The binder in this design run, a nanobody, covers a patch of a LysR family transcriptional regulator from Escherichia coli. The patch is built from helices, short strands and a loop, and it mixes hydrophobic side chains with charged and polar ones. Every structure and binding outcome here comes from computation, and none has been measured.

Target sequence: MMKIEPSILPSLAWFALIVRAGSFSIAASEMGITRAALSQNLKSLEERLNTKLIYRTTRNMSLTEEGQRLYEVLVSALGQIDDAL

Starting nanobody: EVQLVESGGGLVQPGGSLRLSCAASDYLSSFYQVGWYRQAPGKGREFVAAILSSGSTLYADSVKGRFTISRDNSKNTVYLQMNSLRAEDTAVYYCAALSRGSPGKFYWGQGTQVTVSS

Here is the predicted structure of the unmutated complex.
């Protein structure tokens, strides 16, 4: 069984919301925080996981291979939690 | 380069229905997610609904129970059935897709206007 530190869970949820939104600006607006704060939270998650999840370009964002795998798992897991509540 | 073309917008009375279509220039199997987003006048763009490659669907709380997202893989098209429309649903509706690959990229359509007015 994988042991997950509870303190990482909010950052994982934020990552999933960024990907769902397709844009840092959209996600930040929906969450009621600045884009800078959201970007810093993502950077902190990536440092904690020692892996890159999202690349930002001047025109778009894209997901790394690791980001895609994590997103797929998170959507499934968060959906099961939503179903249970 | 993926192209997404929205259609089906228009003027409708409160309580009415519309069905939006998003035709993709690539097979739907090439995407992890296809979704609908909207931008009302003077507001930021917001998430509405998405369908994942697994078939799972996601909805914003504001549209749950009224909107249904679906897809037709043979037509490379994703649909948004909008029922019980309200004035606050008035917005430009955008289709966006997250491609598979390394890296996975987001593509956006040009939008279709939905106006709910009596």
């Amino acid at each position: 069984m994988m042991k997950i530190e509870p303190s990482i869970l909010p950052s994982l949820a934020w990552f999933a919301l960024i990907v769902r939104a397709g844009s840092f600006s959209i996600a930040a607006s929906e969450m009621g925080i600045t884009r800078a704060a959201l970007s810093q939270n993502l950077k902190s998650l990536e440092e904690r996981l020692n892996t890159k999840l999202i690349y930002r370009t001047t025109r778009n964002m894209s997901l790394t291979e690791e980001g895609q795998r994590l997103y797929e798992v998170l959507v499934s897991a968060l959906g099961q939690i939503d179903d249970a509540l | 380069e993926v192209q997404l073309v929205e259609s089906g917008g228009g003027l409708v009375q409160p309580g009415g229905s519309l069905r939006l279509s998003c035709a993709a220039s690539d097979y739907l199997s090439s995407f992890y997610q296809v979704g609908w987003y909207r931008q009302a006048p003077g507001k930021g763009r917001e998430f509405v609904a998405a369908i994942l490659s697994s078939g799972s669907t996601l909805y914003a709380d504001s549209v749950k129970g009224r909107f249904t997202i679906s897809r037709d893989n043979s037509k490379n098209t994703v649909y948004l059935q909008m029922n019980s429309l309200r004035a606050e649903d008035t917005a430009v509706y955008y289709c966006a897709a997250l491609s598979r690959g390394s890296p996975g990229k987001f593509y956006w359509g040009q939008g279709t206007q939905v106006t709910v007015s009596s």

Residues are numbered sequentially along each chain, not by an antibody scheme. At the start, the binder's CDR3 loop runs across target Val19, Gly22 and the Met61 to Leu63 strand. CDR1 meets target Gln68, Tyr71 and Glu72, CDR2 meets Arg20 and Val75, and the framework lies against Arg20, Ala21, Gly22, Ile26 and Glu30. Each variant carries substitutions in the nanobody and is compared with the current lead, the best design so far.

What does Phe106Trp, a larger aromatic in CDR3, do to the starting design?

Result: It is expected to hurt. Tryptophan touches target Val19, Gly22 and Met61 just as phenylalanine does, while binder Leu98 loses target Leu63. The extra bulk finds no new partner and may nudge the loop aside.

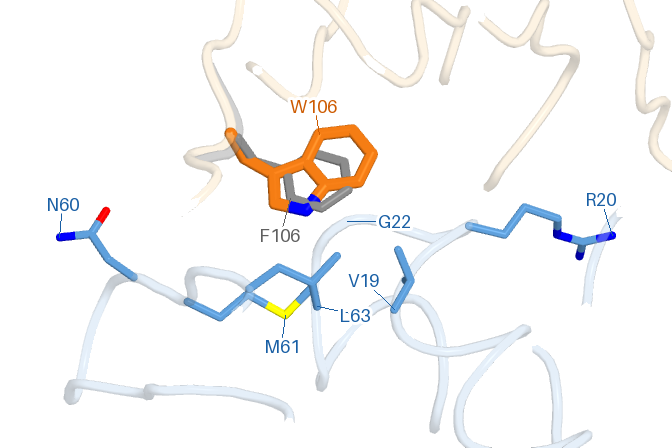
Phe106Trp near target Val19, Gly22 and Met61, with the old side chain gray, the new one orange and target residues blue. Dashes in these pictures mark polar contacts in a single prediction; the discussion ignores those that don't recur across predictions.

How does the starting design respond to Ser30Arg in CDR1 with Leu98Trp in CDR3?

Result: The modelled interface improves, and this variant becomes the current lead. Leucine touches target Leu63 and Tyr71; tryptophan spreads over Val19, Gly22, Met61, Ser62 and Leu63 and hydrogen-bonds to the Val19 backbone. Binder Tyr32 gains target Leu63 and Tyr71 but loses Glu72 and its hydrogen bond to Gln68, and binder Phe106 gives up Met61. Position 30 has no lasting contact either way, so the broad indole is the likelier cause, though it is not tested alone.

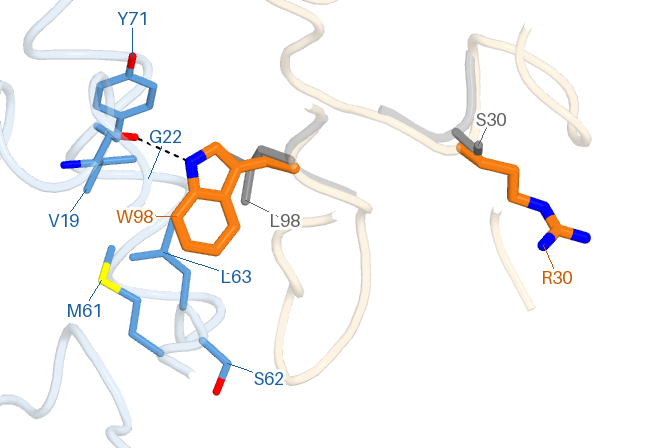
Leu98Trp and Ser30Arg, shown with target Val19, Gly22, Met61 and Leu63.

What follows from Leu52Tyr in CDR2 together with Ser99Arg in CDR3?

Result: This is a much poorer predicted binder. Tyrosine keeps leucine's contact with target Val75, and arginine only grazes Gln68, where serine had no steady partner. Binder Leu58 loses Val75, although binder Tyr32 gains target Glu72 and Gln33 bonds to the target's Arg20 backbone. These mixed changes do not explain so large a fall.

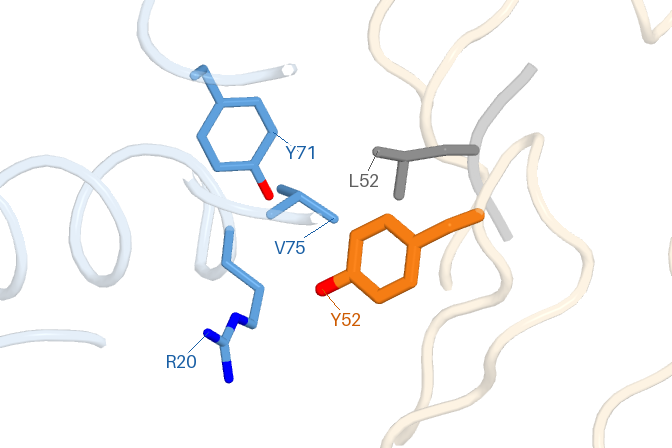
Leu52Tyr beside target Tyr71 and Val75.

Suppose CDR3 takes both Gly101Ile and Phe106Arg?

Result: The pair is expected to hurt badly, and the nanobody can no longer be placed reliably on the target. In the lead, the Gly101 backbone bonds to target Gln68 and Phe106 rests on target Gly22. A branched residue could restrict the loop, or a charge could be unwelcome in the ring's place.

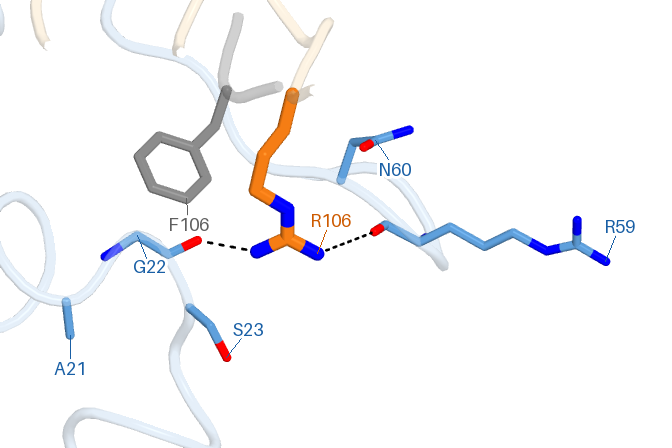
Phe106Arg near target Ala21, Gly22 and Ser23.

Where do Ser56Asp in CDR2 and Phe106Leu in CDR3 take the design?

Result: The modelled interface deteriorates sharply. Aspartate brushes target Val75 and Ser76, where serine had no steady contact. Leucine still reaches target Gly22, but binder Trp98 loses Gly22 and binder Trp108 loses target Ile26. Phenylalanine may support those neighbours, although the added charge could also be responsible.

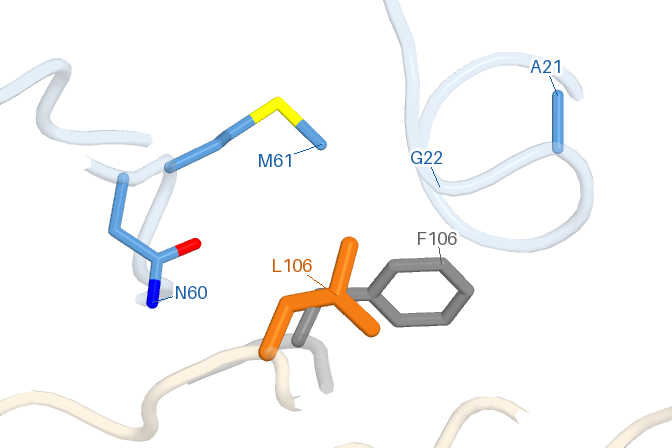
Phe106Leu beside target Ala21, Gly22 and Met61.

And Leu52Met in CDR2, combined with Ser99Leu in CDR3?

Result: This is a better predicted binder and becomes the current lead, keeping Arg30 and Trp98. Methionine holds leucine's contact with target Val75 and adds Tyr71, while binder Gln33 gains a hydrogen bond to the target's Arg20 backbone. Position 99 makes no steady contact before or after. A flexible hydrophobic chain plausibly follows this helix better than leucine or tyrosine, but the credit belongs to the pair.

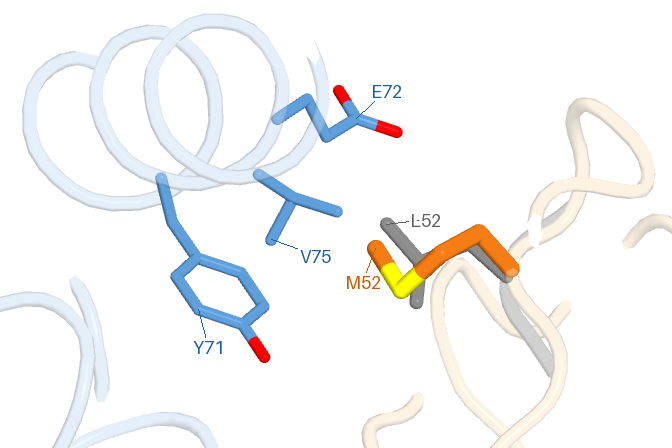
Leu52Met against target Tyr71, Glu72 and Val75.

What happens when CDR1 receives Tyr32Phe and Gln33Phe?

Result: Predicted binding is about unchanged, and the lead stays. Phe32 keeps tyrosine's contacts with target Leu63, Gln68, Tyr71 and Glu72. Phe33 lies against target Arg20 and Tyr71, replacing glutamine's hydrogen bonds to both. Binder Met52 gains target Glu72, while Leu58 loses target Arg20 and Trp98 loses Gly22. Gains and losses appear to cancel.

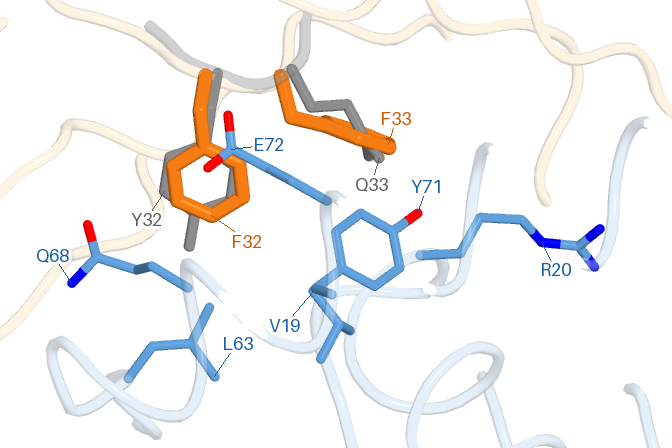
Tyr32Phe and Gln33Phe among target Arg20, Leu63, Gln68 and Tyr71.

What about two positive charges, Tyr32Lys in CDR1 and Ser102Arg in CDR3?

Result: They are expected to hurt considerably. Lysine forms a salt bridge with target Glu72 but abandons tyrosine's contacts with Leu63, Gln68 and Tyr71. Arginine replaces serine's hydrogen bond to target Glu65 with a salt bridge. Binder Arg100 loses its own bridge to Glu72, so lysine seems merely to take over that pairing while sacrificing packing.

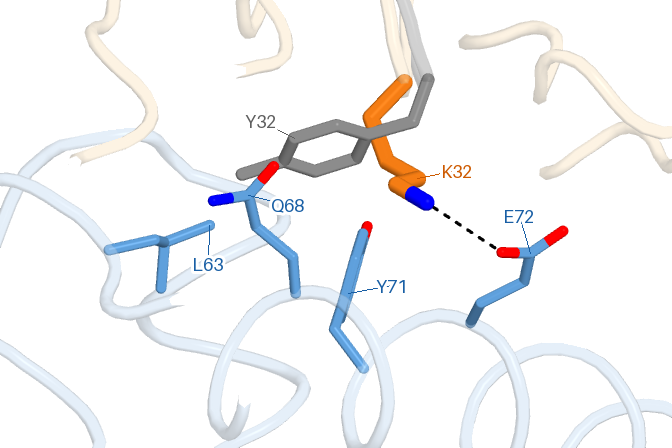
Tyr32Lys with target Leu63, Gln68, Tyr71 and Glu72.

How does CDR3 fare with Ser102His and Pro103Ala?

Result: The variant is a poorer predicted binder. Serine's hydrogen bond to target Glu65 gives way to glancing histidine contacts with Tyr55, Leu63 and Glu65. Alanine scarcely reaches target Ser62, on which proline rests. Losing proline's rigidity may loosen the loop as well.

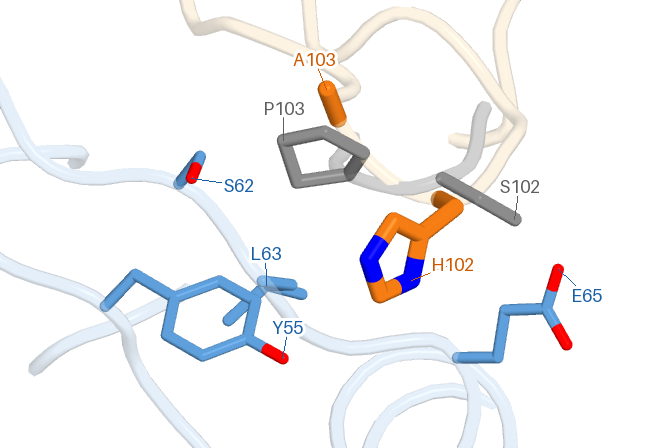
Ser102His and Pro103Ala near target Tyr55, Ser62 and Glu65.

What comes of pairing Gly104Met with Phe106Leu, both in CDR3?

Result: The modelled interface deteriorates greatly. Methionine keeps glycine's backbone bond to target Leu63 and adds packing on Leu63 and Gln68; leucine stays on target Gly22 and bonds to Met61 through the backbone. However, the nanobody shifts, binder Tyr32 loses Leu63 and Gln68, and binder Gln33 loses its bond to target Arg20. The new contacts seem to displace established ones.

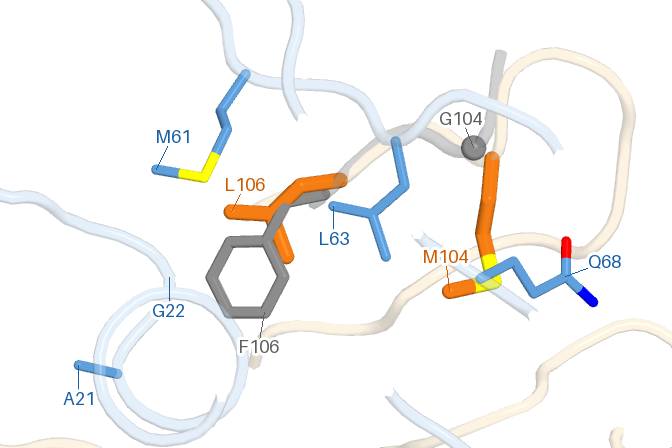
Gly104Met and Phe106Leu with target Gly22, Met61, Leu63 and Gln68.

What if Phe106Leu is accompanied by Pro103Trp instead?

Result: This is a far poorer predicted binder, with no dependable placement on the target. Proline's contact with target Ser62 and phenylalanine's with Gly22 therefore have nothing to be compared with. A bulky indole may disrupt the turn, but its effect cannot be separated from leucine's.

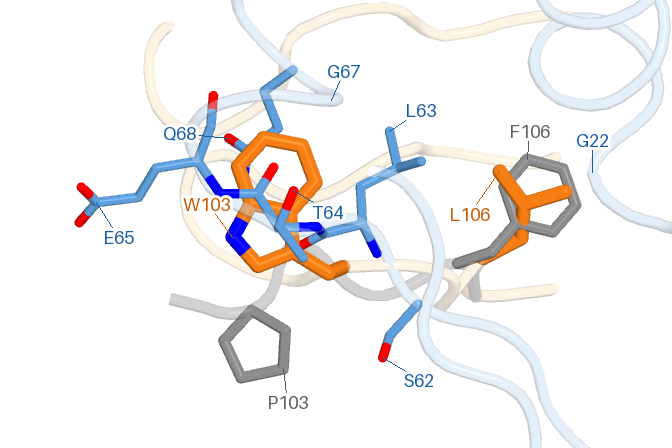
Pro103Trp and Phe106Leu, laid onto the earlier design's pose near target Gly22, Ser62 and Leu63.

What does Gly104Glu do by itself in CDR3?

Result: It is expected to hurt a great deal. The backbone bond to target Leu63 survives, but binder Ser102 loses its hydrogen bond to target Glu65 and Pro103 leaves target Ser62. Together with the methionine variant, this suggests that the loop needs glycine's small size or backbone freedom to lie along the strand.

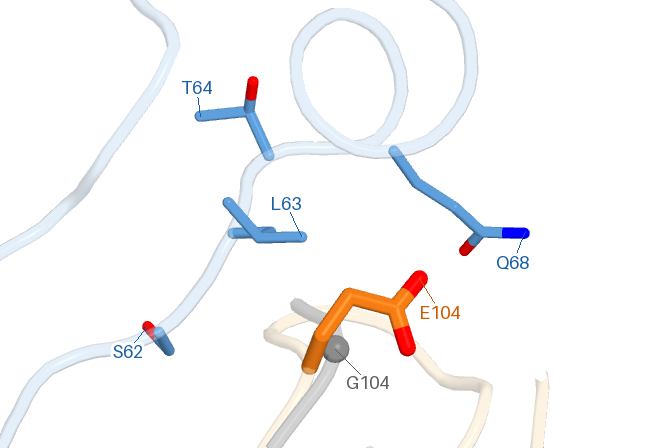
Gly104Glu beside target Ser62, Leu63 and Gln68.

How do Leu58Asp in CDR2 and Phe106Tyr in CDR3 compare with the lead?

Result: The modelled interface deteriorates markedly. Aspartate exchanges leucine's packing on target Arg20 and Val75 for a salt bridge to Arg20. Tyrosine keeps target Gly22, adds Ala21 and bonds to the Arg20 backbone, while binder Trp98 loses Gly22. Polar groups must shed water to pair up, and these may not repay the lost packing.

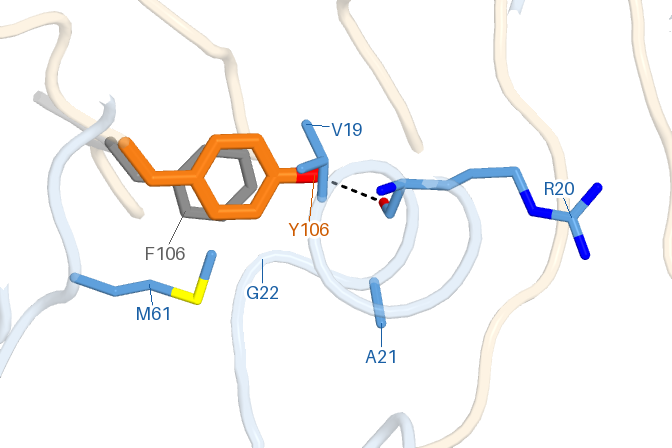
Phe106Tyr near target Arg20, Ala21 and Gly22.

What is the effect of Arg100Glu with Ser102Ala in CDR3?

Result: The combination is expected to hurt. Arginine's salt bridge to target Glu72 disappears, and glutamate only skims Gln68. Alanine still touches target Glu65 but lacks serine's hydrogen bond. Both substitutions remove a partner for an acidic side chain, and the new negative charge may add repulsion.

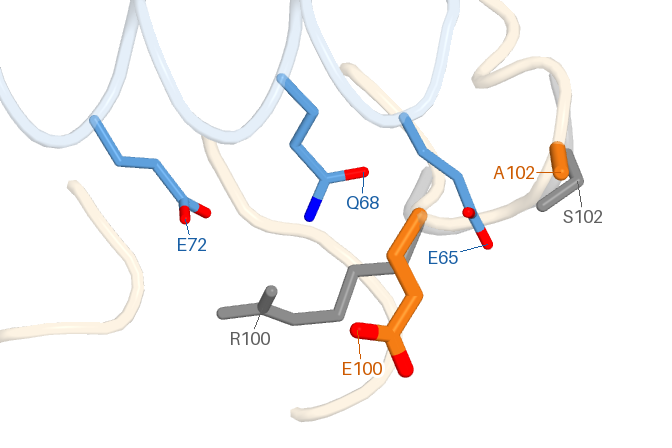
Arg100Glu and Ser102Ala with target Glu65, Gln68 and Glu72.

What happens with Tyr32Leu alone in CDR1?

Result: It is expected to help, and Leu32 joins Arg30, Met52, Trp98 and Leu99 in the current lead. Leucine keeps tyrosine's contacts with target Gln68, Tyr71 and Glu72 and gives up Leu63. A compact hydrophobic group may sit more comfortably against the helix, though the contacts alone do not account for the gain.

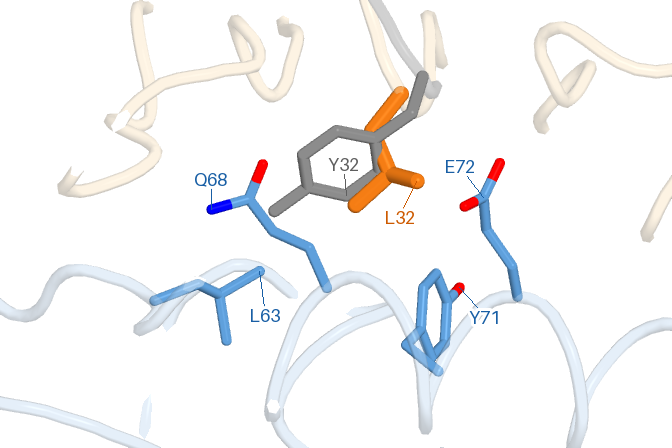
Tyr32Leu among target Leu63, Gln68, Tyr71 and Glu72.

Now what of Leu32Phe in CDR1 with Trp98Leu in CDR3?

Result: This is a much poorer predicted binder. Phenylalanine keeps target Tyr71 and Glu72 but loses Gln68. Leu98 touches only target Leu63 and Tyr71, surrendering tryptophan's broad packing and its bond to Val19. Binder Phe106 moves onto target Val19 and Met61, and Trp108 onto Gly22, without making up the loss. Since Phe32 is tolerated in an earlier variant, removing tryptophan is the likelier cause.

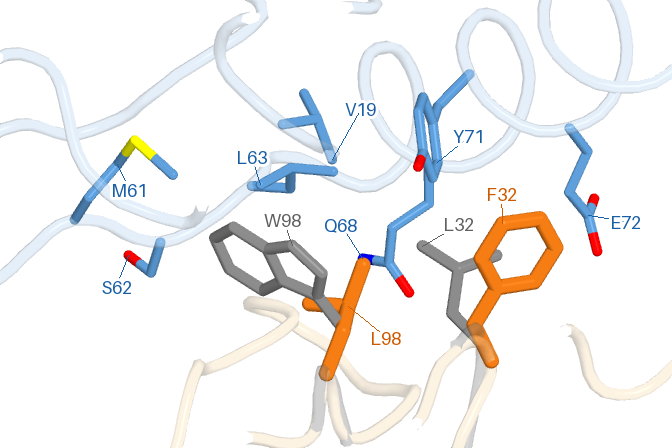
Trp98Leu and Leu32Phe with target Val19, Met61, Leu63 and Tyr71.

How does Ser102Arg behave on its own in CDR3?

Result: The modelled interface holds about level, and the lead is retained. Arginine touches target Glu65 as serine does, with a salt bridge in place of the hydrogen bond. Either seems an adequate partner. This points to lysine as the trouble in the earlier Tyr32Lys pairing, though that variant comes from a different lead.

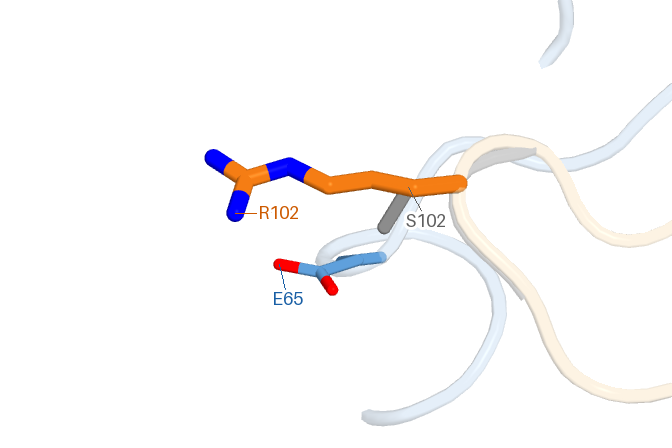
Ser102Arg beside target Glu65.

What do Gly101Arg and Phe106Ala do together in CDR3?

Result: They are expected to hurt severely. Arginine preserves glycine's backbone bond to target Gln68 but adds no contact. Alanine leaves target Gly22 and just grazes Met61. Binder Ser102 loses its bond to target Glu65, while Met52 gains target Glu72. A missing ring, a disturbed loop or both could explain the decline.

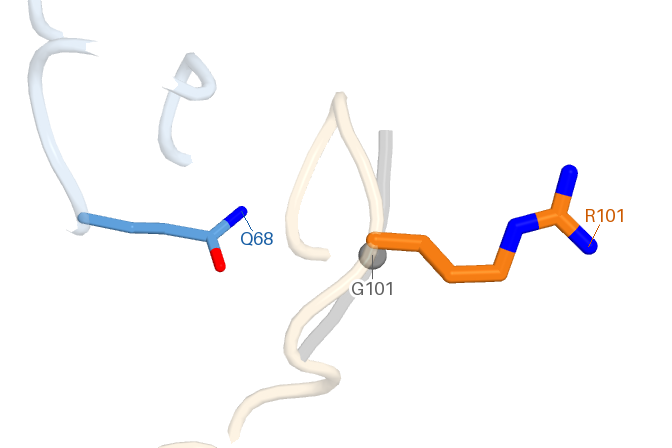
Gly101Arg beside target Gln68.

The best design overall carries Ser30Arg, Tyr32Leu, Leu52Met, Leu98Trp and Ser99Leu. It is a far better predicted binder than the start, and its interface is modelled with confidence.

Final sequence: EVQLVESGGGLVQPGGSLRLSCAASDYLSRFLQVGWYRQAPGKGREFVAAIMSSGSTLYADSVKGRFTISRDNSKNTVYLQMNSLRAEDTAVYYCAAWLRGSPGKFYWGQGTQVTVSS

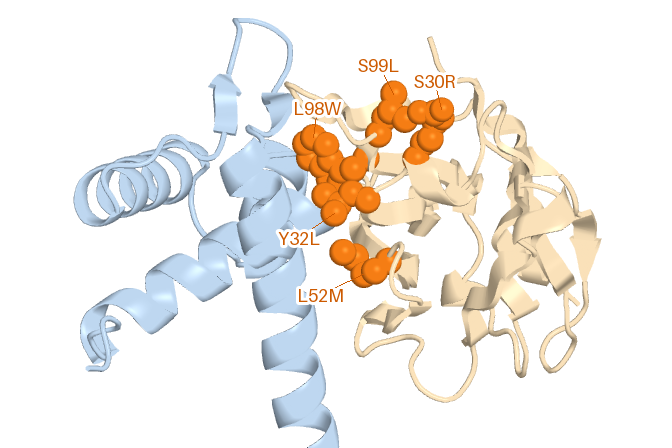
The whole final complex, with the target pale blue, the binder pale orange and side chains that differ from the start as orange spheres.

What, then, does this target want? The predictions favor tryptophan at binder position 98, covering target Val19, Gly22 and the Met61 to Leu63 strand while bonding to the Val19 backbone. Along the target helix from Gln68 to Val75, they favor moderately sized hydrophobic side chains: leucine at 32, methionine at 52 and leucine at 58. Binder Arg100 pairs with target Glu72, and serine or arginine at 102 serves target Glu65. Framework Tyr37, Arg45, Phe47 and Trp108 complete the interface but are never varied, and Arg30 and Leu99 have no demonstrated role.

The predictions also favor keeping the binder's Gly101, Pro103, Gly104 and Phe106. Every variant that changes them fares worse, although only positions 104 and 106 are tested alone. Avoid crowding the CDR3 turn, bringing negative charge toward the target's glutamates, or trading established hydrophobic packing for a salt bridge.